Side-chain replacements in an antibody Fv against a bacterial lipoprotein

The site on this lipoprotein from Pseudomonadota poses a mixed chemical problem. Two helical stretches and an adjoining loop present a tryptophan, a proline and several alanines and glycines alongside charged side chains. An antibody has to cover the nonpolar surface while leaving those charges paired or solvated.

Target sequence: MTLDYLDFDYSEDADGTGTFDAMASVQPAQLVHLQAEVARVLAWAHAGFPGECQPLEDGGTWHYDLRGSQETSAPLALEFDAETSRLSATPGFAGAPRTTVCLTLSGSADFCAGFREAFGLD

Starting Fv: VH: QVQLQQWGAGLLKPSETLSLTCAVYGGSISLRFLSWIRQPPGKGLEWIGEITHTGKTNYNPSLKSRVTMSVDTSKNQFSLKVSSVTAADTAVYFCARTDVQSLGMDVWGKGTTVTVSS VL: QSVLTQPPSASGTPGQRVSISCSGSSSNIGSTFVWWYQQLPGTAPKLLIFFNDERPSGVPDRFSGSKSGTSASLAISGLRSEDEADYYCAARDNSTYGWVFGTGTKVTVL

Predicted complex (target, then binder):
């Protein structure tokens, strides 16, 4: 399966246990598509390893952390008047909000090998 | 190309044990569910159970008390046993392997006809 | 035991569109994905659709799937004589994690 938004970095320890980290930051027009992609990744994991979503230290096979944030910014028009030595600032309209999603998945060697195969990751 | 070859006795008497084996050629059994499915004559598909390469099993609850599956990773094979058969167990039995991407049964054996006499 | 409900038959003429419904429950279709299988006469089933609406490589795009709530549908557009087969939906059960198959639909090309 191809991922259009999530770009995973993978790290692995000596026993093959590993972690996938992805971050995506989108404008509102893409948000529904990013949400669908996150849901698809997590649905794959639940369907492929049913009933096993628990940290390895607690006897599970995989687990995840999903976080999001949203920000907006507004431009300032800045002008310096050399005769008065004054800086003026004129605020503009706030831009569309940007949403950032961070998804981390950790799992056993079998989980990590399956995840890489399913999503075409080396 | 991945292929599944299946074999086992096709004619049984009531109370005997059905035993079937499936071999996977040209592909891996790792990271897959390995399933048995049956189809009575003129009827639909019924999932019997699945096993992983590590030996974890999940059986159809209606058959669980009579079903045992096993896997032999050195031979790339998995097996089905159904104890105490009756005429209701007469069916074509298929083995199948899931795909990691689709999580569906993308490769099937050709089927083994099993008949349980009166 | 749980089973997904399909109409026993559907038919059309070459070139027409045929749709097959699949009705389940909140414990299967409502909470998991839907798969579709084609079984040509005398053969093993073949995976046709996975994850509600995706096609494996080699499956023509005239086969399409959809899911809404606890129901799913397979559509065959541009019906051809080679599409005459039995079609089964399938889903996982959310509590047992086992497969549940549909009752099957025989598609006839007139």
């Amino acid at each position: 399966m191809t991922l259009d938004y999530l770009d995973f970095d993978y790290s692995e320890d000596a026993d093959g246990t590993g972690t996938f980290d992805a971050m995506a930051s989108v404008q509102p027009a893409q948000l529904v598509h990013l949400q669908a992609e996150v849901a698809r990744v997590l649905a794959w994991a639940h369907a492929g390893f049913p009933g096993e979503c628990q940290p390895l230290e607690d006897g599970g096979t995989w687990h995840y952390d999903l976080r999001g944030s949203q920000e907006t910014s507004a431009p300032l028009a800045l002008e310096f008047d050399a005769e008065t030595s004054r800086l003026s600032a004129t605020p503009g309209f706030a831009g569309a909000p940007r949403t950032t999603v961070c998804l981390t998945l950790s799992g056993s060697a079998d989980f990590c090998a399956g995840f890489r195969e399913a999503f075409g990751l080396d | 190309q991945v292929q599944l070859q299946q074999w086992g006795a096709g004619l049984l008497k009531p109370s005997e044990t059905l035993s079937l084996t499936c071999a996977v050629y040209g592909g891996s059994i790792s990271l897959r569910f390995l399933s048995w499915i049956r189809q009575p004559p003129g009827k639909g598909l019924e999932w019997i159970g699945e096993i992983t390469h590590t030996g974890k099993t999940n059986y159809n609850p209606s058959l669980k008390s009579r079903v045992t599956m096993s896997v032999d990773t050195s031979k790339n094979q998995f097996s089905l046993k159904v104890s105490s058969v009756t005429a209701a167990d007469t069916a074509v039995y298929f083995c199948a392997r899931t795909d990691v991407q689709s999580l569906g049964m993308d490769v099937w054996g050709k089927g083994t006809t099993v008949t349980v006499s009166s | 035991q749980s089973v997904l409900t399909q109409p026993p038959s559907a038919s059309g003429t070459p070139g027409q569109r045929v749709s097959i419904s699949c009705s389940g429950s909140s414990s299967n279709i409502g909470s998991t994905f839907v798969w579709w299988y084609q079984q040509l006469p005398g053969t093993a089933p073949k995976l046709l659709i996975f994850f509600n609406d995706e096609r494996p490589s080699g499956v023509p795009d005239r086969f399409s799937g959809s899911k809404s709530g606890t129901s799913a549908s397979l559509a065959i557009s541009g019906l051809r004589s080679e599409d005459e087969a039995d079609y089964y939906c399938a889903a996982r059960d959310n509590s047992t994690y086992g497969w549940v198959f549909g009752t099957g639909t025989k598609v006839t090309v007139l």

Every structure and binding outcome here is computed, and none is measured. Antibody residues are marked heavy or light and numbered sequentially along each chain; unmarked residues belong to the target. Each trial modifies the working design, the best so far, and is compared with it.

Trial 1. With light F51L, the binder is predicted to hold the target less firmly. This CDR-L2 phenylalanine rests against M1 and W44. The leucine variant cannot be placed reliably, so we can only infer that a flat ring suits the tryptophan better than a branched chain does. Phenylalanine stays.

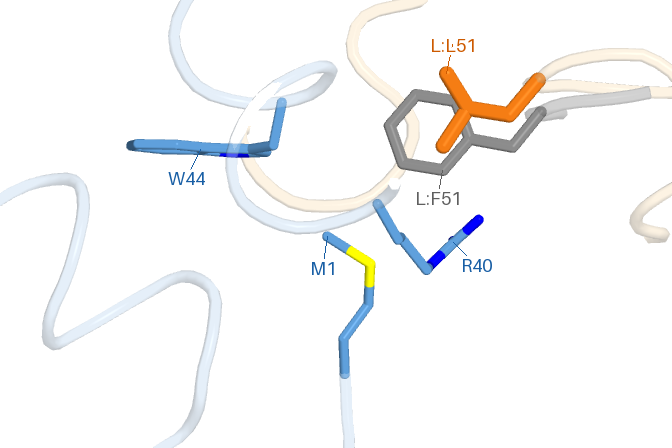
Light F51L near M1, R40 and W44, with the old side chain gray, the new one orange and target residues blue. Dashes in these pictures mark polar contacts in a single prediction; only those that persist from model to model count as bonds in the text.

Trial 2. The light E54D variant's affinity is estimated to be close to that of the working design. Aspartate is one methylene shorter but still forms the CDR-L2 salt bridge to R40, presumably because arginine is flexible enough to follow. Glutamate is retained.

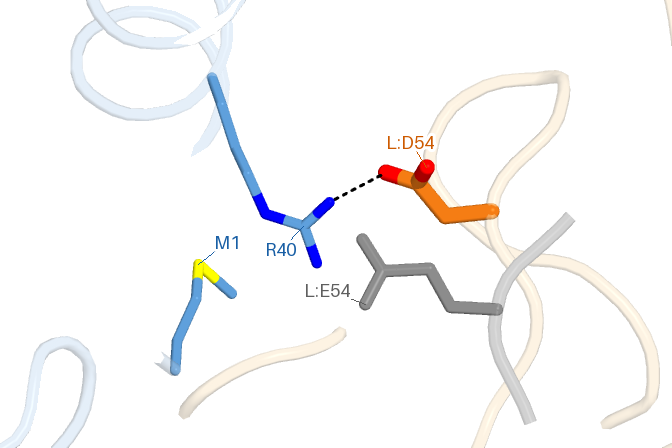
Light E54D beside M1 and R40.

Trial 3. Following heavy L103Q, the modelled complex shows essentially unchanged binding. Glutamine covers W44, A47 and G48 as the CDR-H3 leucine does and adds a hydrogen bond to the W44 backbone, while light W35 meets A47. The new bond may only repay the cost of desolvating the amide. Leucine stays.

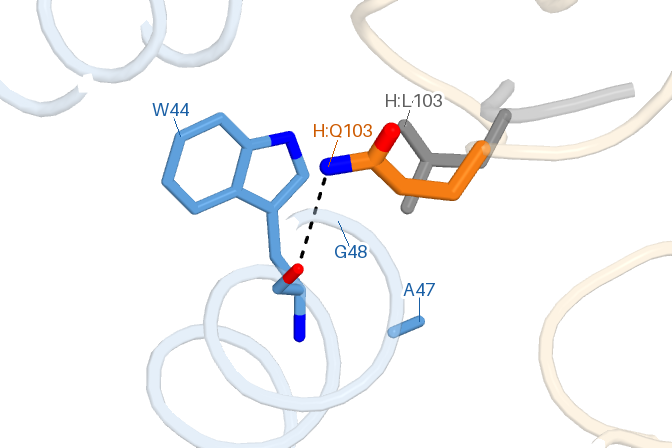
Heavy L103Q with W44, A47 and G48.

Trial 4. With heavy L31F+L103D, the predicted association deteriorates sharply, and the pair is dropped. Heavy L31 in CDR-H1 normally lies against D110 and A113, and heavy L103 against the nonpolar patch around W44. No dependable model of the new complex emerges. A buried carboxylate or a crowded phenyl ring could each be responsible.

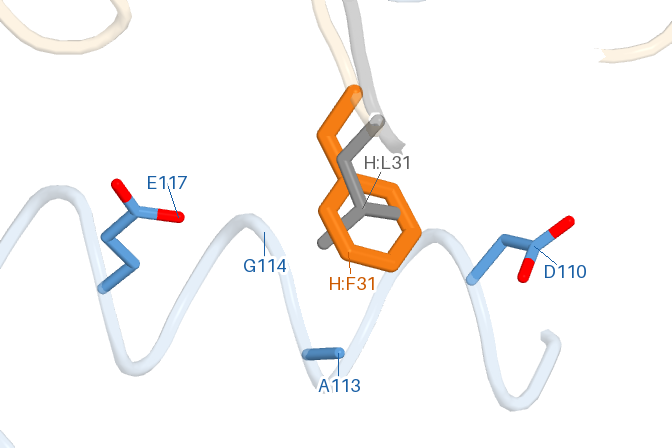
Heavy L31F near D110, A113, G114 and E117.

Trial 5. With heavy Q101E, the binder likely ranks alongside the working design in predicted affinity. This CDR-H3 residue leaves A118 and its hydrogen bond to the E117 backbone, and instead contacts M1 and bonds to that backbone. The exchange looks even and is not carried forward.

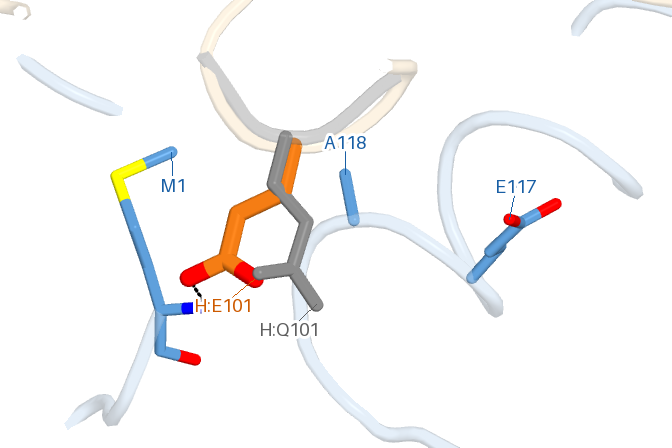
Heavy Q101E with M1, E117 and A118.

Trial 6. For light E54L, computed affinity is similar to that of the working design. Leucine gives up the salt bridge and only grazes R40, suggesting that the ion pair contributes little overall, as is common where water competes for the charges. Glutamate again stays.

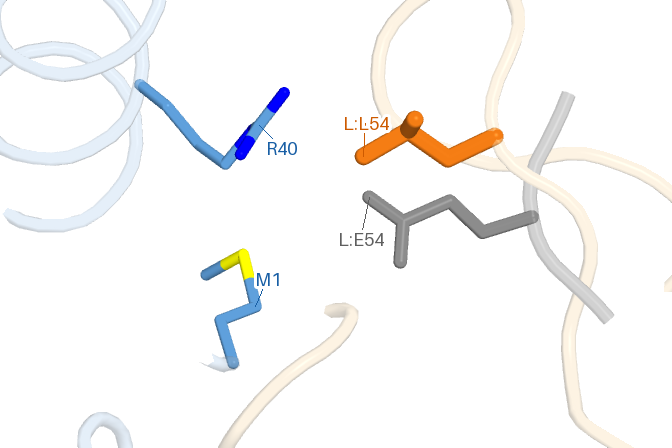
Light E54L beside M1 and R40.

Trial 7. With heavy Q101K+L103P, the binder is predicted to hold the target more firmly. Lysine keeps the A118 contact but loses the bond to E117, and proline retains only A47 among leucine's partners. Meanwhile light W35 reaches A47, and light F51 gains A43 and A47. A compact proline may stiffen CDR-H3 and let the light chain approach, while lysine may suit the acidic target, but their effects cannot be separated. Both enter the working design.

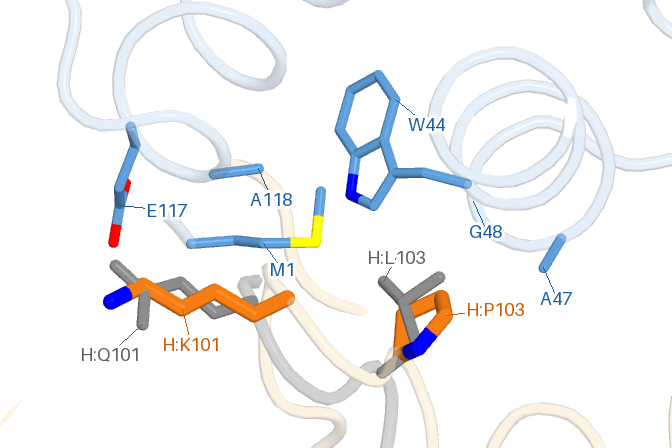
Heavy Q101K+L103P among W44, A47, G48, E117 and A118.

Trial 8. The heavy V100N variant's estimated affinity is near that of the working design. In CDR-H3, valine lies against G114, E117 and A118, with its backbone hydrogen-bonded to W44. Asparagine preserves that bond but trades packing on G114 and A118 for hydrogen bonds to E117 and the G114 backbone. Polar gains apparently balance nonpolar losses, and valine stays.

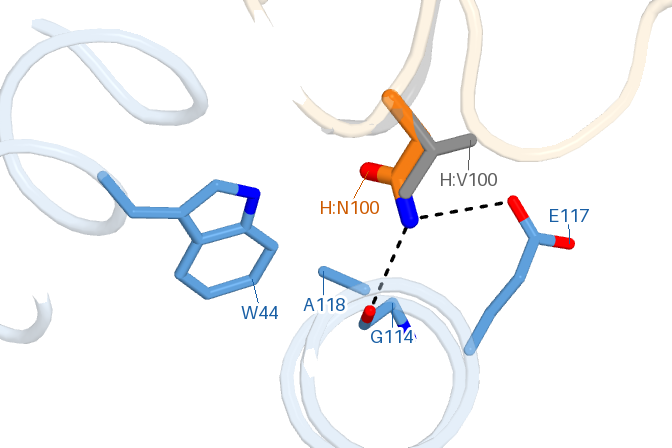
Heavy V100N with W44, G114, E117 and A118.

Trial 9. Following heavy R32K + light Y97R, the modelled complex shows impaired binding. Lysine preserves the CDR-H1 salt bridge to E117. In CDR-L3, tyrosine's cover of P50 and G51 gives way to an arginine that touches E52 and, like light N94, bonds to the G51 backbone. Heavy F33 also loses P50, and heavy L31 loses D110. Uncovering the proline is a plausible cause, though either replacement could contribute. Neither is kept.

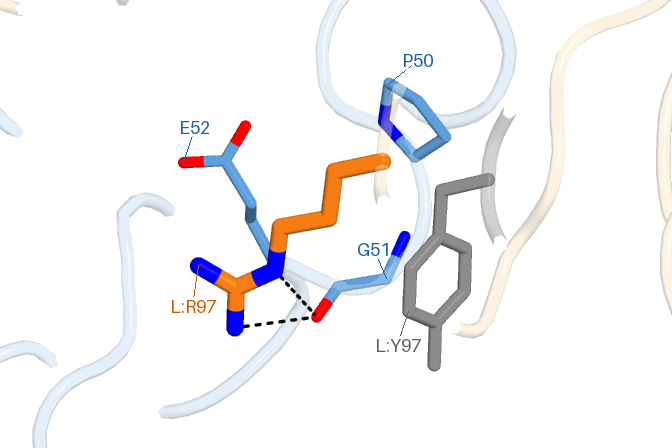
Light Y97R near P50, G51 and E52.

Trial 10. With light Y97G, the predicted association seems to deteriorate. Glycine scarcely reaches P50 and leaves G51 altogether. This single replacement supports a role for the tyrosine ring, since aromatic faces pair well with proline, although added loop flexibility may also matter. Tyrosine stays.

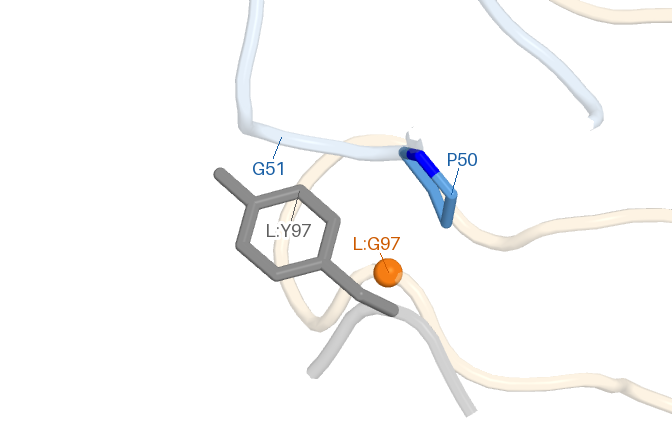
Light Y97G beside P50 and G51.

Trial 11. With heavy L31G + light F51R, the binder is expected to rank below the working design. Glycine only brushes the helix around D110 and A113, while arginine keeps A47 but loses A43 and W44. Contacts shift elsewhere too: heavy F33 moves from P50 to F49, heavy T52 bonds to D110, heavy V100 leaves G114, and light E54 loses its salt bridge. Both replacements remove nonpolar packing, so either may be at fault, and both are dropped.

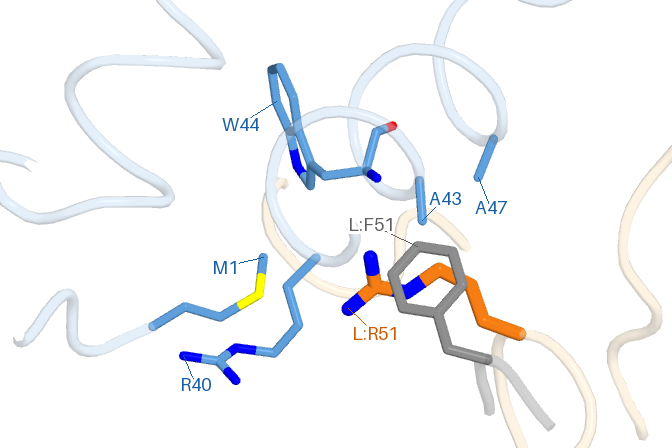
Light F51R with R40, A43, W44 and A47.

Trial 12. For light F33H, computed affinity is higher than that of the working design. Both rings sit against A43 from CDR-L1, so the contacts do not explain the gain. A smaller, more polar ring may be easier to accommodate there. Histidine is carried forward.

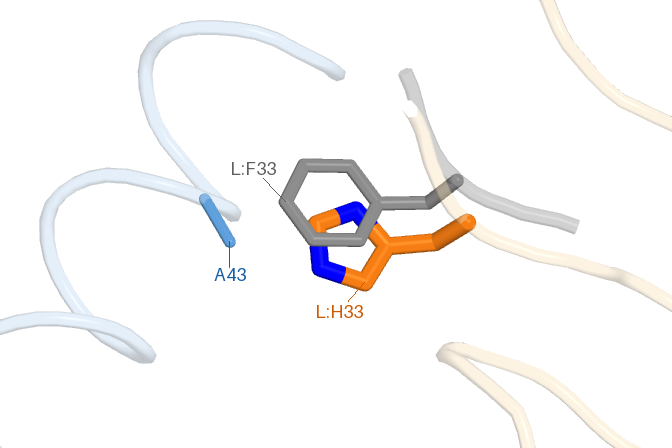
Light F33H beside A43.

Trial 13. With heavy V100I, the binder is predicted to hold the target about as firmly. Isoleucine keeps the backbone bond to W44 and the contacts with G114, E117 and A118. Its extra carbon finds no new partner, and valine stays.

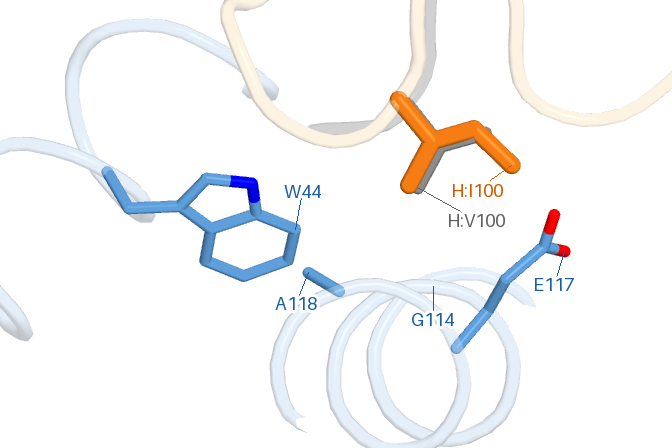
Heavy V100I with W44, G114, E117 and A118.

Trial 14. The heavy T98S variant's affinity is estimated to be higher than that of the working design. Neither residue makes a lasting target contact from the base of CDR-H3, yet heavy F33 now rests on G48 and light R92 on P50. The effect appears indirect, perhaps because removing a methyl lets neighbouring loops settle. Serine joins the working design.

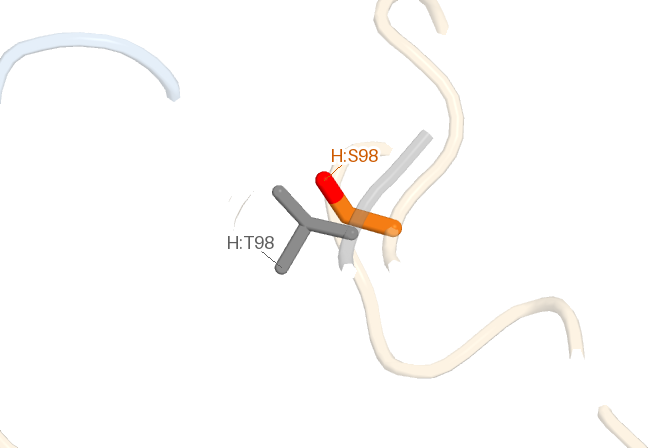
Heavy T98S, with no target residue close enough to be drawn.

Trial 15. Following light F51M, the modelled complex shows weaker binding. Phenylalanine by now spans R40, A43, W44 and A47, whereas methionine reaches only A43 and W44. As with leucine, hydrophobicity alone seems insufficient, pointing to a need for the broad, rigid ring. Phenylalanine stays.

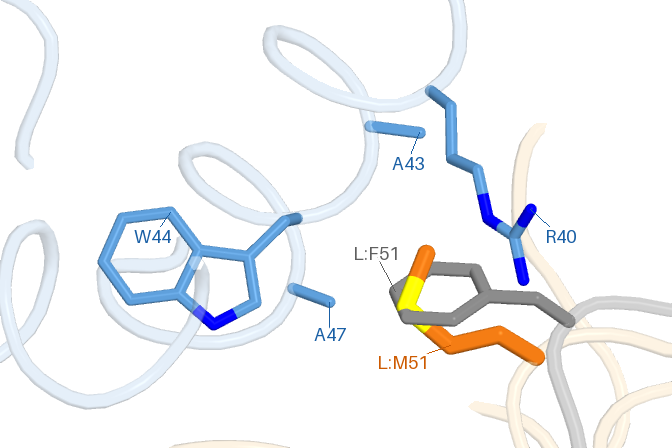
Light F51M along R40, A43, W44 and A47.

Trial 16. With light R92H, the predicted association deteriorates severely. The CDR-L3 arginine lies against P50, and the histidine variant yields no trustworthy placement. One contact hardly explains so large a drop; arginine's length or charge may also support the surrounding loops. It is retained.

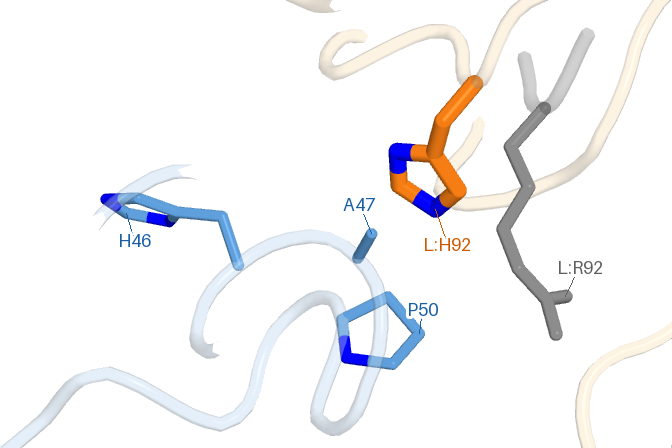
Light R92H near H46, A47 and P50.

Trial 17. With heavy V100Y, the binder likely ranks below the working design in predicted affinity. Tyrosine keeps the backbone bond and the G114 and E117 contacts but no longer packs against W44 or A118. Heavy L31 loses D110 and A113, and heavy R32 abandons E117 for G48, F49 and E52. The bulky ring appears to displace CDR-H1 from its helix, and valine stays.

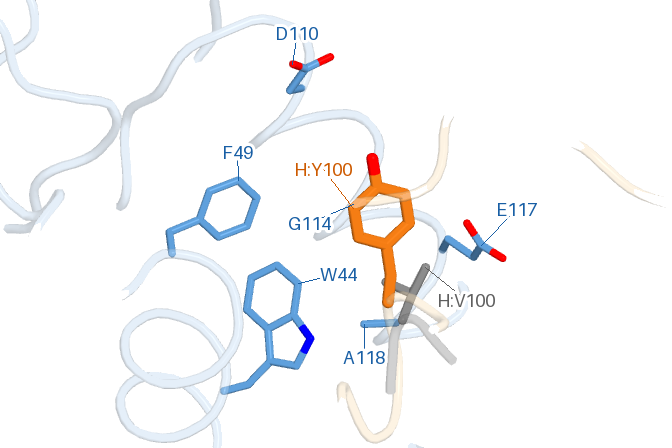
Heavy V100Y among W44, F49, D110, G114, E117 and A118.

The best design overall comes from trial 14 and carries heavy T98S+Q101K+L103P with light F33H. It is predicted to bind far better than the start, with a confidently modelled interface.

Final Fv: VH: QVQLQQWGAGLLKPSETLSLTCAVYGGSISLRFLSWIRQPPGKGLEWIGEITHTGKTNYNPSLKSRVTMSVDTSKNQFSLKVSSVTAADTAVYFCARSDVKSPGMDVWGKGTTVTVSS VL: QSVLTQPPSASGTPGQRVSISCSGSSSNIGSTHVWWYQQLPGTAPKLLIFFNDERPSGVPDRFSGSKSGTSASLAISGLRSEDEADYYCAARDNSTYGWVFGTGTKVTVL

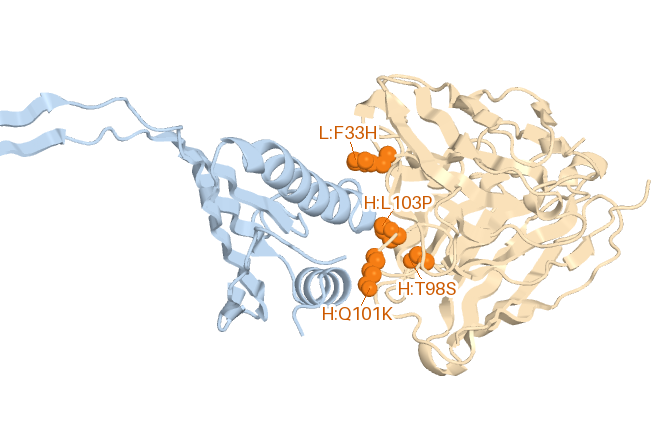
The final complex, with the target pale blue, the binder pale orange and side chains that differ from the start as orange spheres.

The predictions favor a binder that covers two nonpolar patches. The W44 helix takes an aromatic ring at light 51, with histidine at light 33 beside A43. The P50 loop takes tyrosine at light 97 and arginine at light 92, accompanied by heavy F33. In CDR-H3, heavy 100 needs a modestly sized side chain, polar or nonpolar, and the preferred setting is serine at heavy 98 with the lysine and proline pair at heavy 101 and 103. Heavy L31 and R32 contact the other helix, though neither is tested alone.

Extra hydrogen bonds bring no evident predicted gain, and the salt bridge from light 54 appears dispensable. The models argue against removing the rings at light 51 or 97, putting histidine at light 92 or crowding heavy 100 with tyrosine, and, less certainly, against placing an acid at heavy 103.